# Design review: a minibinder against a Coriobacteriia thioesterase domain-containing protein

## The starting design

The starting design was an 82-residue minibinder that lay along the N-terminal segment of its target, a thioesterase domain-containing protein from Coriobacteriia. All structures and outcomes here were computed rather than measured, so experiments might show different effects.

Target sequence: MPVERGKILMLFEDALGIRKVAVSRDRVELEMDIVPTLFQPHGFLHGGATLSLLETAASIGADERADFTREMSFGTRADIRHRKPGKHGVLHGVAEFLDEEEYAPGARRQTWRVTACDDAGDVVSEGTFQTKIVTIEYFERKNHSGRDGR

Starting binder sequence: GGEEFDTEEEAADKAFDIIAAKLSKLPRPWVFFQAGKASFNTETNAWVFTFIGFPKDPDNPDKLDEANGLVHKLRMPKRPAQ

Predicted starting complex, target first:
């Protein structure tokens, strides 16, 4: 049967203007321009845009640590403090791998240190983000059997 | 992997061809979308493509069966500069 090729889908990170600077299993560096379409009503970068940058950084790192032929990755938890508003320029987001723990056969959790800095080097937001990597078998068994799909 | 590519566009076209060859053998027609721009992994010197696909609805071939989608990720090596 025919297989058609659709248009490229704009992902969430593309819509926010997130750019990859460096990607590895231990560290992900991203950038995002602070532009009016990302503002909250008082003319500063929306805190949700900053959180999205940091979640994207950790999620990319988890993807690099997963064997995509057999595994899937998901974000699970964010614990982030906003220290100052983003104003202009480029926001620099970094996720750094801290540790990984297997919590069930075929399921492991990662903790990432995440930091967003402005062009002056000031911390805009920082904290930790957690991801999980699960085998496709584990994921399908939980969904098929009616068990918890985490 | 075997084949190496000079450009992201060549790699994307081949990645889609690999998916199409596998799924064209199934009894249902499919549509696959490249999800976002490819990423490039400098450690492996390869593009990573994500494709999201859906079979066409058997009762309405102008619609997609969104409940039965698939995701494929493919690594496509870049030809070394040397």
């Amino acid at each position: 049967m025919p297989v058609e090729r659709g248009k490229i889908l704009m992902l969430f990170e593309d819509a926010l203007g997130i750019r990859k600077v460096a990607v590895s299993r231990d560290r992900v560096e991203l950038e995002m321009d602070i532009v009016p379409t990302l503002f909250q009503p008082h003319g500063f970068l929306h805190g949700g845009a900053t959180l999205s940058l940091l979640e994207t950084a950790a999620s990319i790192g988890a993807d690099e640590r997963a064997d995509f032929t057999r595994e899937m990755s998901f974000g699970t938890r964010a614990d982030i403090r906003h220290r100052k508003p983003g104003k202009h320029g480029v926001l620099h987001g970094v996720a750094e791998f801290l540790d990984e723990e297997e919590y069930a056969p075929g399921a492991r959790r990662q903790t990432w240190r995440v930091t967003a800095c402005d062009d002056a080097g000031d911390v805009v937001s920082e904290g930790t983000f957690q991801t999980k990597i699960v085998t496709i078998e584990y994921f399908e068994r939980k969904n098929h059997s009616g068990r918890d799909g985490r | 992997g075997g084949e190496e590519f000079d450009t992201e566009e060549e790699a994307a076209d081949k990645a889609f061809d690999i998916i199409a060859a596998k799924l064209s053998k199934l009894p249902r027609p499919w549509v696959f979308f490249q999800a976002g721009k490819a990423s490039f992994n400098t450690e492996t010197n390869a593009w990573v493509f994500t494709f999201i696909g859906f079979p066409k609805d058997p009762d309405n071939p102008d619609k997609l069966d969104e409940a039965n989608g698939l995701v494929h990720k493919l690594r496509m090596p870049k030809r070394p500069a040397q």

The binder's first strand and the loop after it paired with the target through backbone hydrogen bonds, running from W30 against target P2 and E4 to G36 against target L9. On the binder's first helix, F16 and A20 covered target V3, and D13 formed a salt bridge with target R5. Binder K56 paired with target E4.

Across the binder's sheet, S39 rested against target K20 and N41 hydrogen-bonded to target E64. On its fourth strand, K73 and R75 lay against target F68, with K73 also forming a salt bridge to target D63.

Each variant was made from, and compared with, the best design at that point, called the parent. Edits always refer to binder residues.

## F33→L/R75→T

The F33→L/R75→T variant's predicted affinity sank far below the parent's. F33, in the first strand, had covered target G6 and L9, while R75 had reached target F68. Leucine offers less flat surface than phenylalanine, and threonine is much shorter than arginine, so both patches may have lost packing. The variant could not be placed reliably on the target, and neither edit could be blamed alone. Both were dropped.

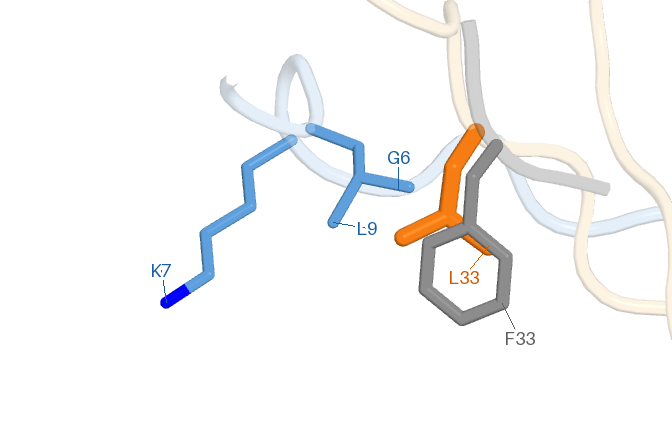
F33→L beside target G6, K7 and L9, with the old side chain in gray, the new one in orange and target residues in blue. The close-ups each come from a single predicted structure, whose polar contacts are dashed; the text follows the consensus of the predictions, so the two can differ.

## F33→E/G36→R

With F33→E/G36→R, the binder was predicted to grip the target far worse. No dependable bound structure emerged. Glutamate put a charge where the F33 ring had met target G6 and the nonpolar L9. Arginine added bulk at a loop glycine whose backbone had bonded to that same leucine. Either could have disturbed the strand pairing, and the parent was kept.

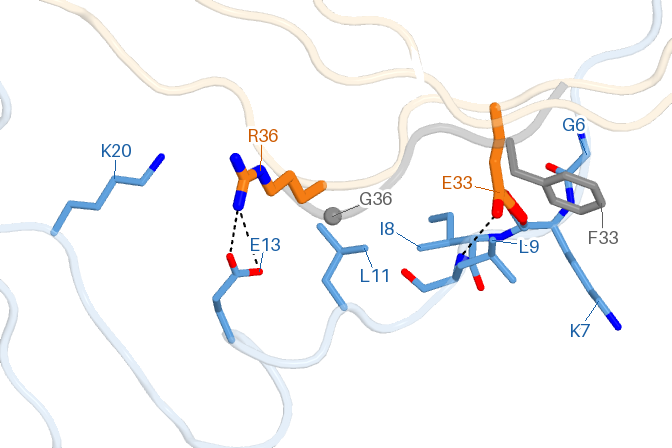
F33→E/G36→R among target residues including G6, I8, L9 and L11.

## G36→I/K73→F

Under G36→I/K73→F, computed affinity for the target went down sharply, and the binding geometry became uncertain. Branched isoleucine allows fewer backbone shapes than glycine, which may have strained the bond to target L9. Phenylalanine could in principle lie against target F68, as K73 had, but could not replace the salt bridge to target D63. Neither edit was carried forward.

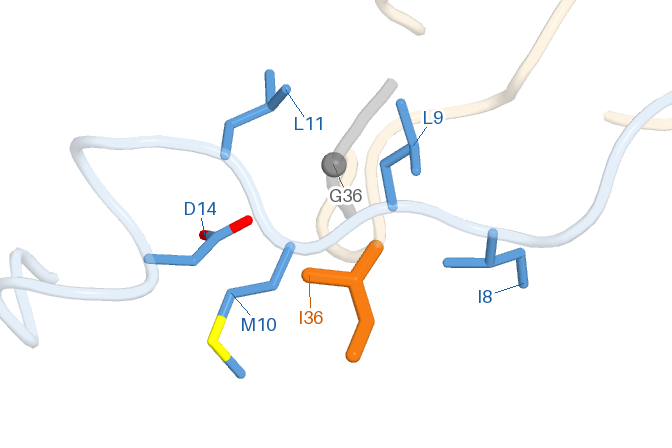
G36→I near target I8, L9, M10, L11 and D14.

## K73→R

The K73→R variant's predicted affinity stayed about level with the parent's. Arginine kept both the salt bridge to target D63 and the contact with target F68. Like lysine, it carries a positive charge at the end of a long chain, which seemed to suit a site with an acid beside an aromatic ring. With no clear gain, lysine stayed.

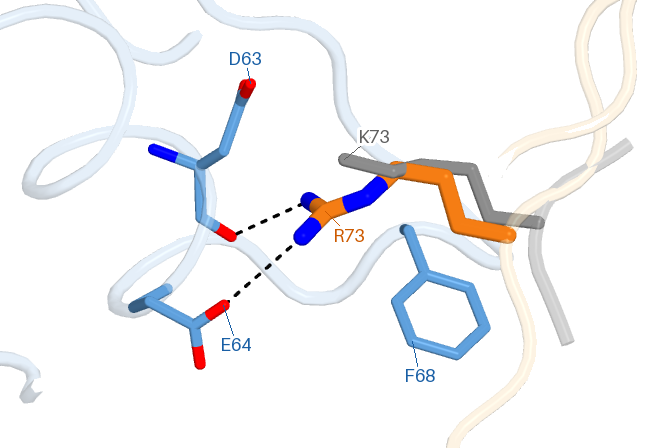
K73→R with target D63, E64 and F68.

## S39→V/E43→D

With S39→V/E43→D, the binder was expected to grip the target better. In the second strand, V39 retained serine's contact with target K20 and added target V23, a natural partner for a small nonpolar side chain. In the following loop, E43 had only grazed target S24 and R25, whereas the shorter D43 settled against the former and hydrogen-bonded to the latter's backbone. Binder T42 also gained hydrogen bonding to the backbone of target V23.

The whole stretch appeared to fit more closely, although the share due to each edit was unknown. This variant became the parent.

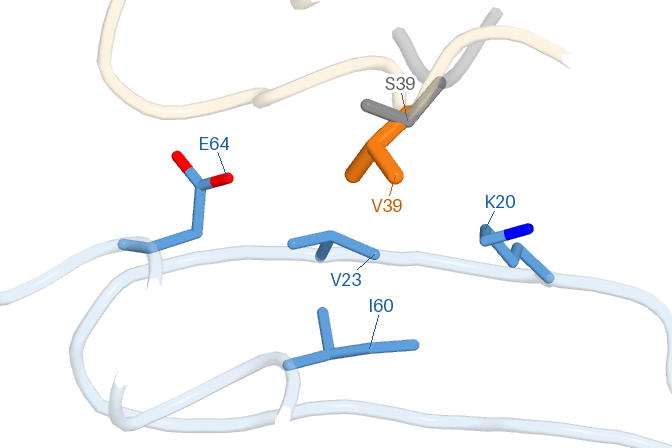
S39→V with target K20, V23, I60 and E64.

## D43→T

Under D43→T, modelled affinity went down. Threonine lost the hydrogen bond to the backbone of target R25 and kept only a faint contact with target S24. Made alone, this edit suggested that aspartate was useful in the loop, probably because its carboxylate reached a backbone donor that threonine's hydroxyl did not. D43 was retained.

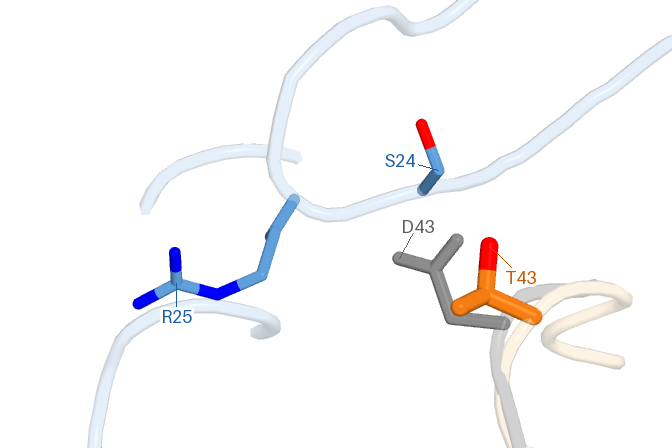
D43→T next to target S24 and R25.

## R28→K/V31→I

The R28→K/V31→I variant's computed affinity remained close to the parent's. At binder loop position 28, lysine merely brushed target M1, as arginine had. In the first strand, I31 kept valine's contact with target E4 and extended to target G6. Both edits preserved the side chain's character, and the added contact brought no evident benefit. The parent was unchanged.

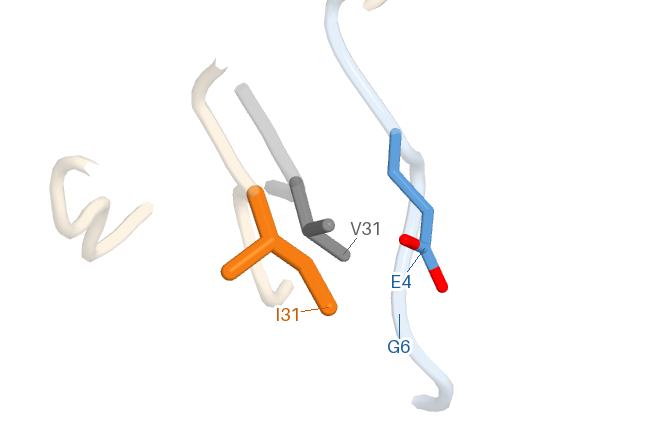
V31→I alongside target E4 and G6.

## K37→S

With K37→S, the binder was predicted to grip the target far better. K37, in the loop after the first strand, had sat near target K20 while hardly engaging it. Serine formed a hydrogen bond with that lysine. The gain belonged to this single edit, and plausibly came from removing a positive charge near another while supplying a small polar partner. S37 was carried forward in the new parent.

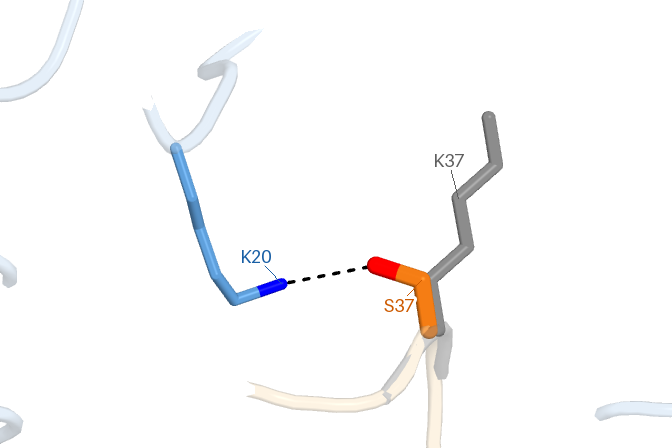
K37→S beside target K20.

## Q34→S/F40→V

Under Q34→S/F40→V, predicted affinity fell steeply. S34 preserved the first strand's backbone bond to target L9 but gave up glutamine's packing against target I8. Binder position 40 had little contact with target V23 either before or after. Elsewhere, binder S37 lost its bond to target K20, while I52 gained contact with target L9.

Uncovering target I8 may have been costly, or removing the F40 ring may have loosened the binder's own fold. Both edits were discarded.

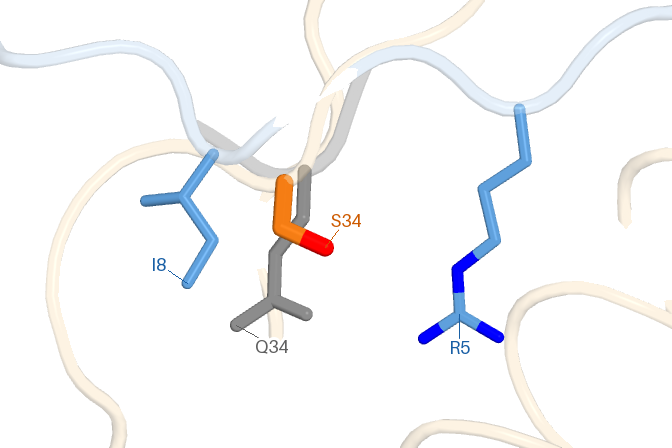
Q34→S with target R5 and I8.

## K73→I

The K73→I variant's modelled affinity dropped far below the parent's, and no reliable complex was obtained. Short, branched and uncharged, isoleucine could not reproduce lysine's salt bridge to target D63 and may also have fallen short of target F68. Since arginine had been tolerated, the position appeared to need positive charge, length or both. K73 stayed.

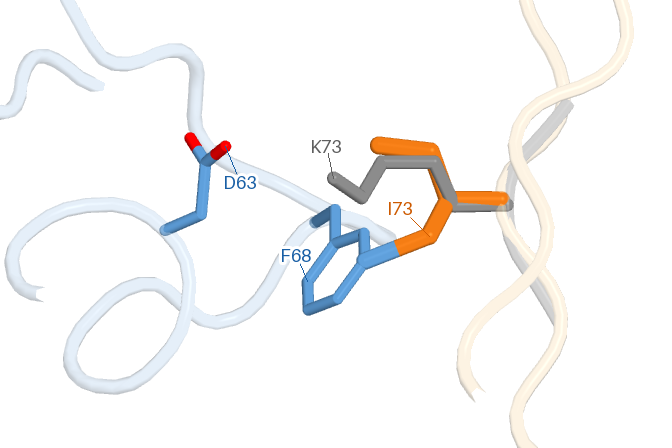
K73→I near target D63 and F68.

## K73→Y/R75→V

With K73→Y/R75→V, the binder was expected to hold the target far more weakly. In this parent, K73 paired with target D63 and R75 with target E64, and both leaned on target F68. The edits removed both positive charges facing that acidic helix end. The variant's placement was too uncertain to assign contacts, but the result agreed with every earlier loss of charge at these positions. The parent was kept.

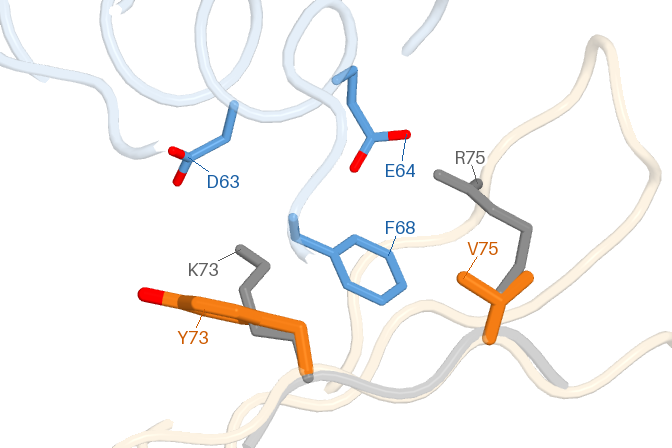
K73→Y/R75→V, laid onto the parent's pose, with target D63, E64 and F68.

## L23→Q

Under L23→Q, computed affinity went down by a large margin. L23, in the first helix, had been only marginally in touch with target M1 and V3. Glutamine gained contact with target P2, but binder A20 left target V3, and binder S24 and P29 lost their hold on target M1. The leucine may therefore have positioned the helix and loop around the target's N-terminus, a nonpolar supporting role that glutamine would fill poorly. L23 was retained.

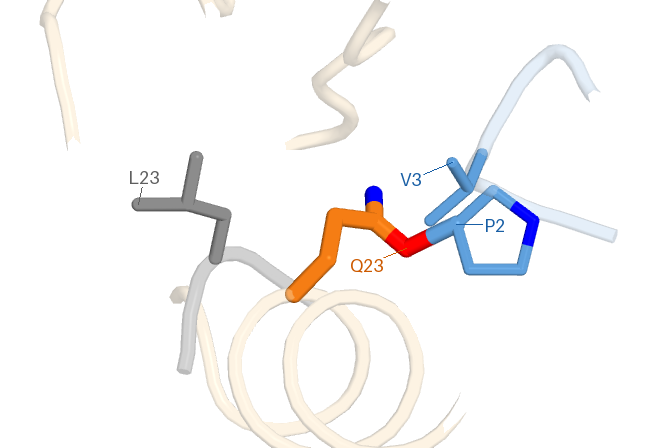
L23→Q next to target P2 and V3.

## F16→E/F40→W

The F16→E/F40→W variant's predicted affinity sank far beneath the parent's. From the first helix, F16 had spanned target V3, E4 and R5. E16 engaged only target R5, forming a salt bridge while binder D13 lost its own, so one ion pair simply replaced another. Packing on target V3 also shifted from binder A20 and W30 to L23 and F32.

W40 remained at the fringe of target V23. Loss of the F16 ring was the more visible explanation, though strain from the larger tryptophan could not be excluded. Neither edit was kept.

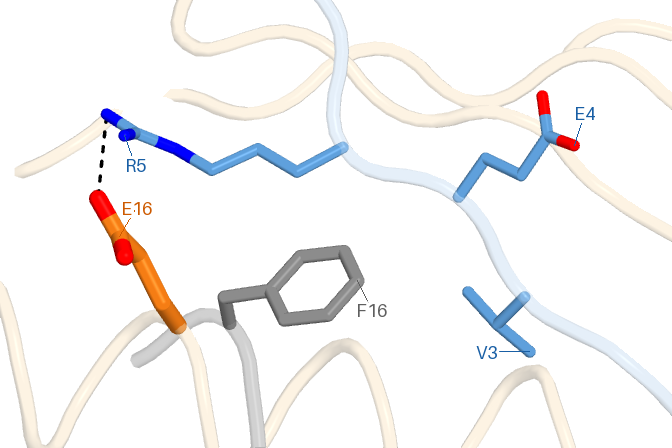
F16→E with target V3, E4 and R5.

## F32→L/V48→T

With F32→L/V48→T, the binder's modelled grip on the target improved. L32 made the same backbone bonds to target E4 and G6 as phenylalanine had. In the third strand, V48 had scarcely reached target E64 and F68, whereas T48 hydrogen-bonded to the glutamate and packed against the ring. Binder V39 gained contact with target I60 and E64, and N41 with target S24. In exchange, F16 lost target V3 and R75 lost its salt bridge to target E64.

Threonine keeps valine's shape while adding a hydroxyl, which plausibly suited this partly polar site, but L32 may also have helped the binder settle. Both edits entered the parent.

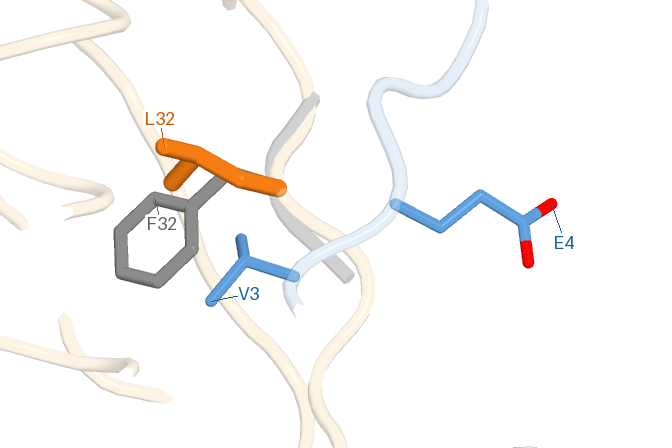
F32→L beside target V3 and E4.

## F16→R/R28→P

Under F16→R/R28→P, expected affinity declined. R16 still touched target R5 but brought like charges together and lost phenylalanine's contact with target E4. P28 had no consistent target contact, where arginine had skimmed target M1. Nearby, binder P29 and W30 lost interactions with target P2, and W30 came away from target V3. Charge repulsion, a loop reshaped by proline, or both could have been responsible. The parent stood.

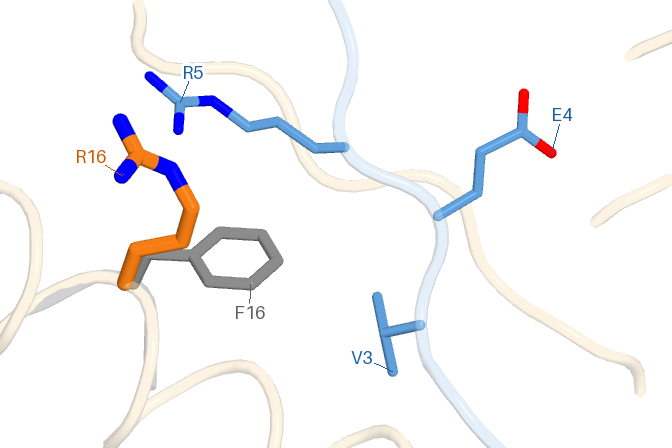
F16→R near target V3, E4 and R5.

## N41→W/I52→R

The N41→W/I52→R variant's computed affinity fell far below the parent's. W41 kept asparagine's contacts with target S24 and E64, including the hydrogen bond, and added target R25. Despite small gains elsewhere, binder V39 lost target I60 and E64, and T48 lost target F68, suggesting that the bulky ring displaced its neighbours.

In the third strand, R52 stayed as peripheral to target L9 as isoleucine had been, so its contacts explained little, though the charge may have unsettled the fold. Both edits were dropped.

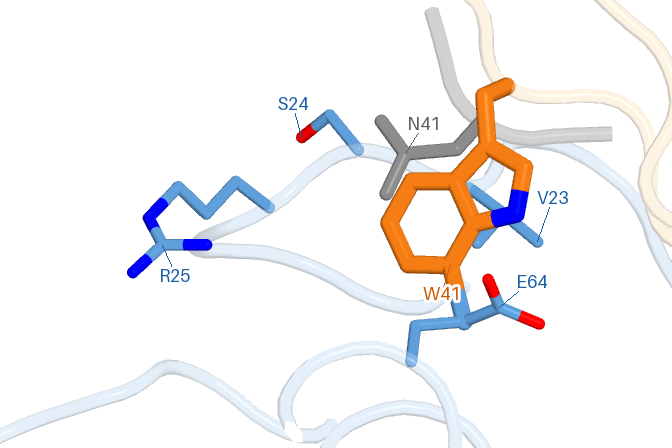
N41→W with target V23, S24, R25 and E64.

## The final design

The best design was the F32→L/V48→T variant, which differed from the start by F32→L/K37→S/S39→V/E43→D/V48→T. It was predicted to bind far better than the starting design, and its interface was modelled with confidence.

Final binder sequence: GGEEFDTEEEAADKAFDIIAAKLSKLPRPWVLFQAGSAVFNTDTNAWTFTFIGFPKDPDNPDKLDEANGLVHKLRMPKRPAQ

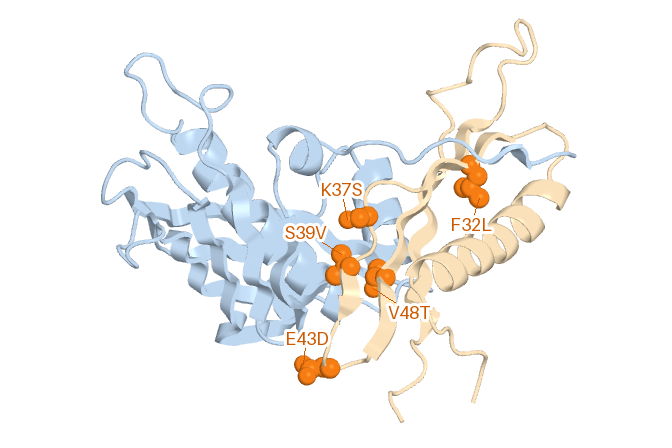
The whole final complex, with the target in pale blue, the binder in pale orange and the side chains that differ from the start as orange spheres.

## What this target wants from a binder

The predictions favored backbone pairing between binder residues 30 to 36 and the target's N-terminal segment, with broad or long side chains covering it: F16 over target E4 and R5, F33 over target G6 and L9, and Q34 against target I8. Nonpolar L23 appeared to support this arrangement, and acidic D13 complemented target R5.

Across the rest of the sheet and its loops, they favored compact side chains. The clearest case was serine at binder position 37, facing target K20. Aspartate at 43 was preferred to threonine beside the backbone of target R25. Valine at 39, against target V23 and I60, and threonine at 48, against target E64 and F68, also fitted, though each arrived with a second edit. Facing target D63, E64 and F68, the preference was for long, positive side chains: lysine or arginine at binder position 73 and, less certainly, arginine at 75.

The predictions argued most directly against an uncharged residue at binder position 73, lysine at 37 and glutamine at 23. Evidence from paired edits also discouraged charge at 16, 33 or 52, bulk at 36 or 41, and smaller side chains at 33 or 34.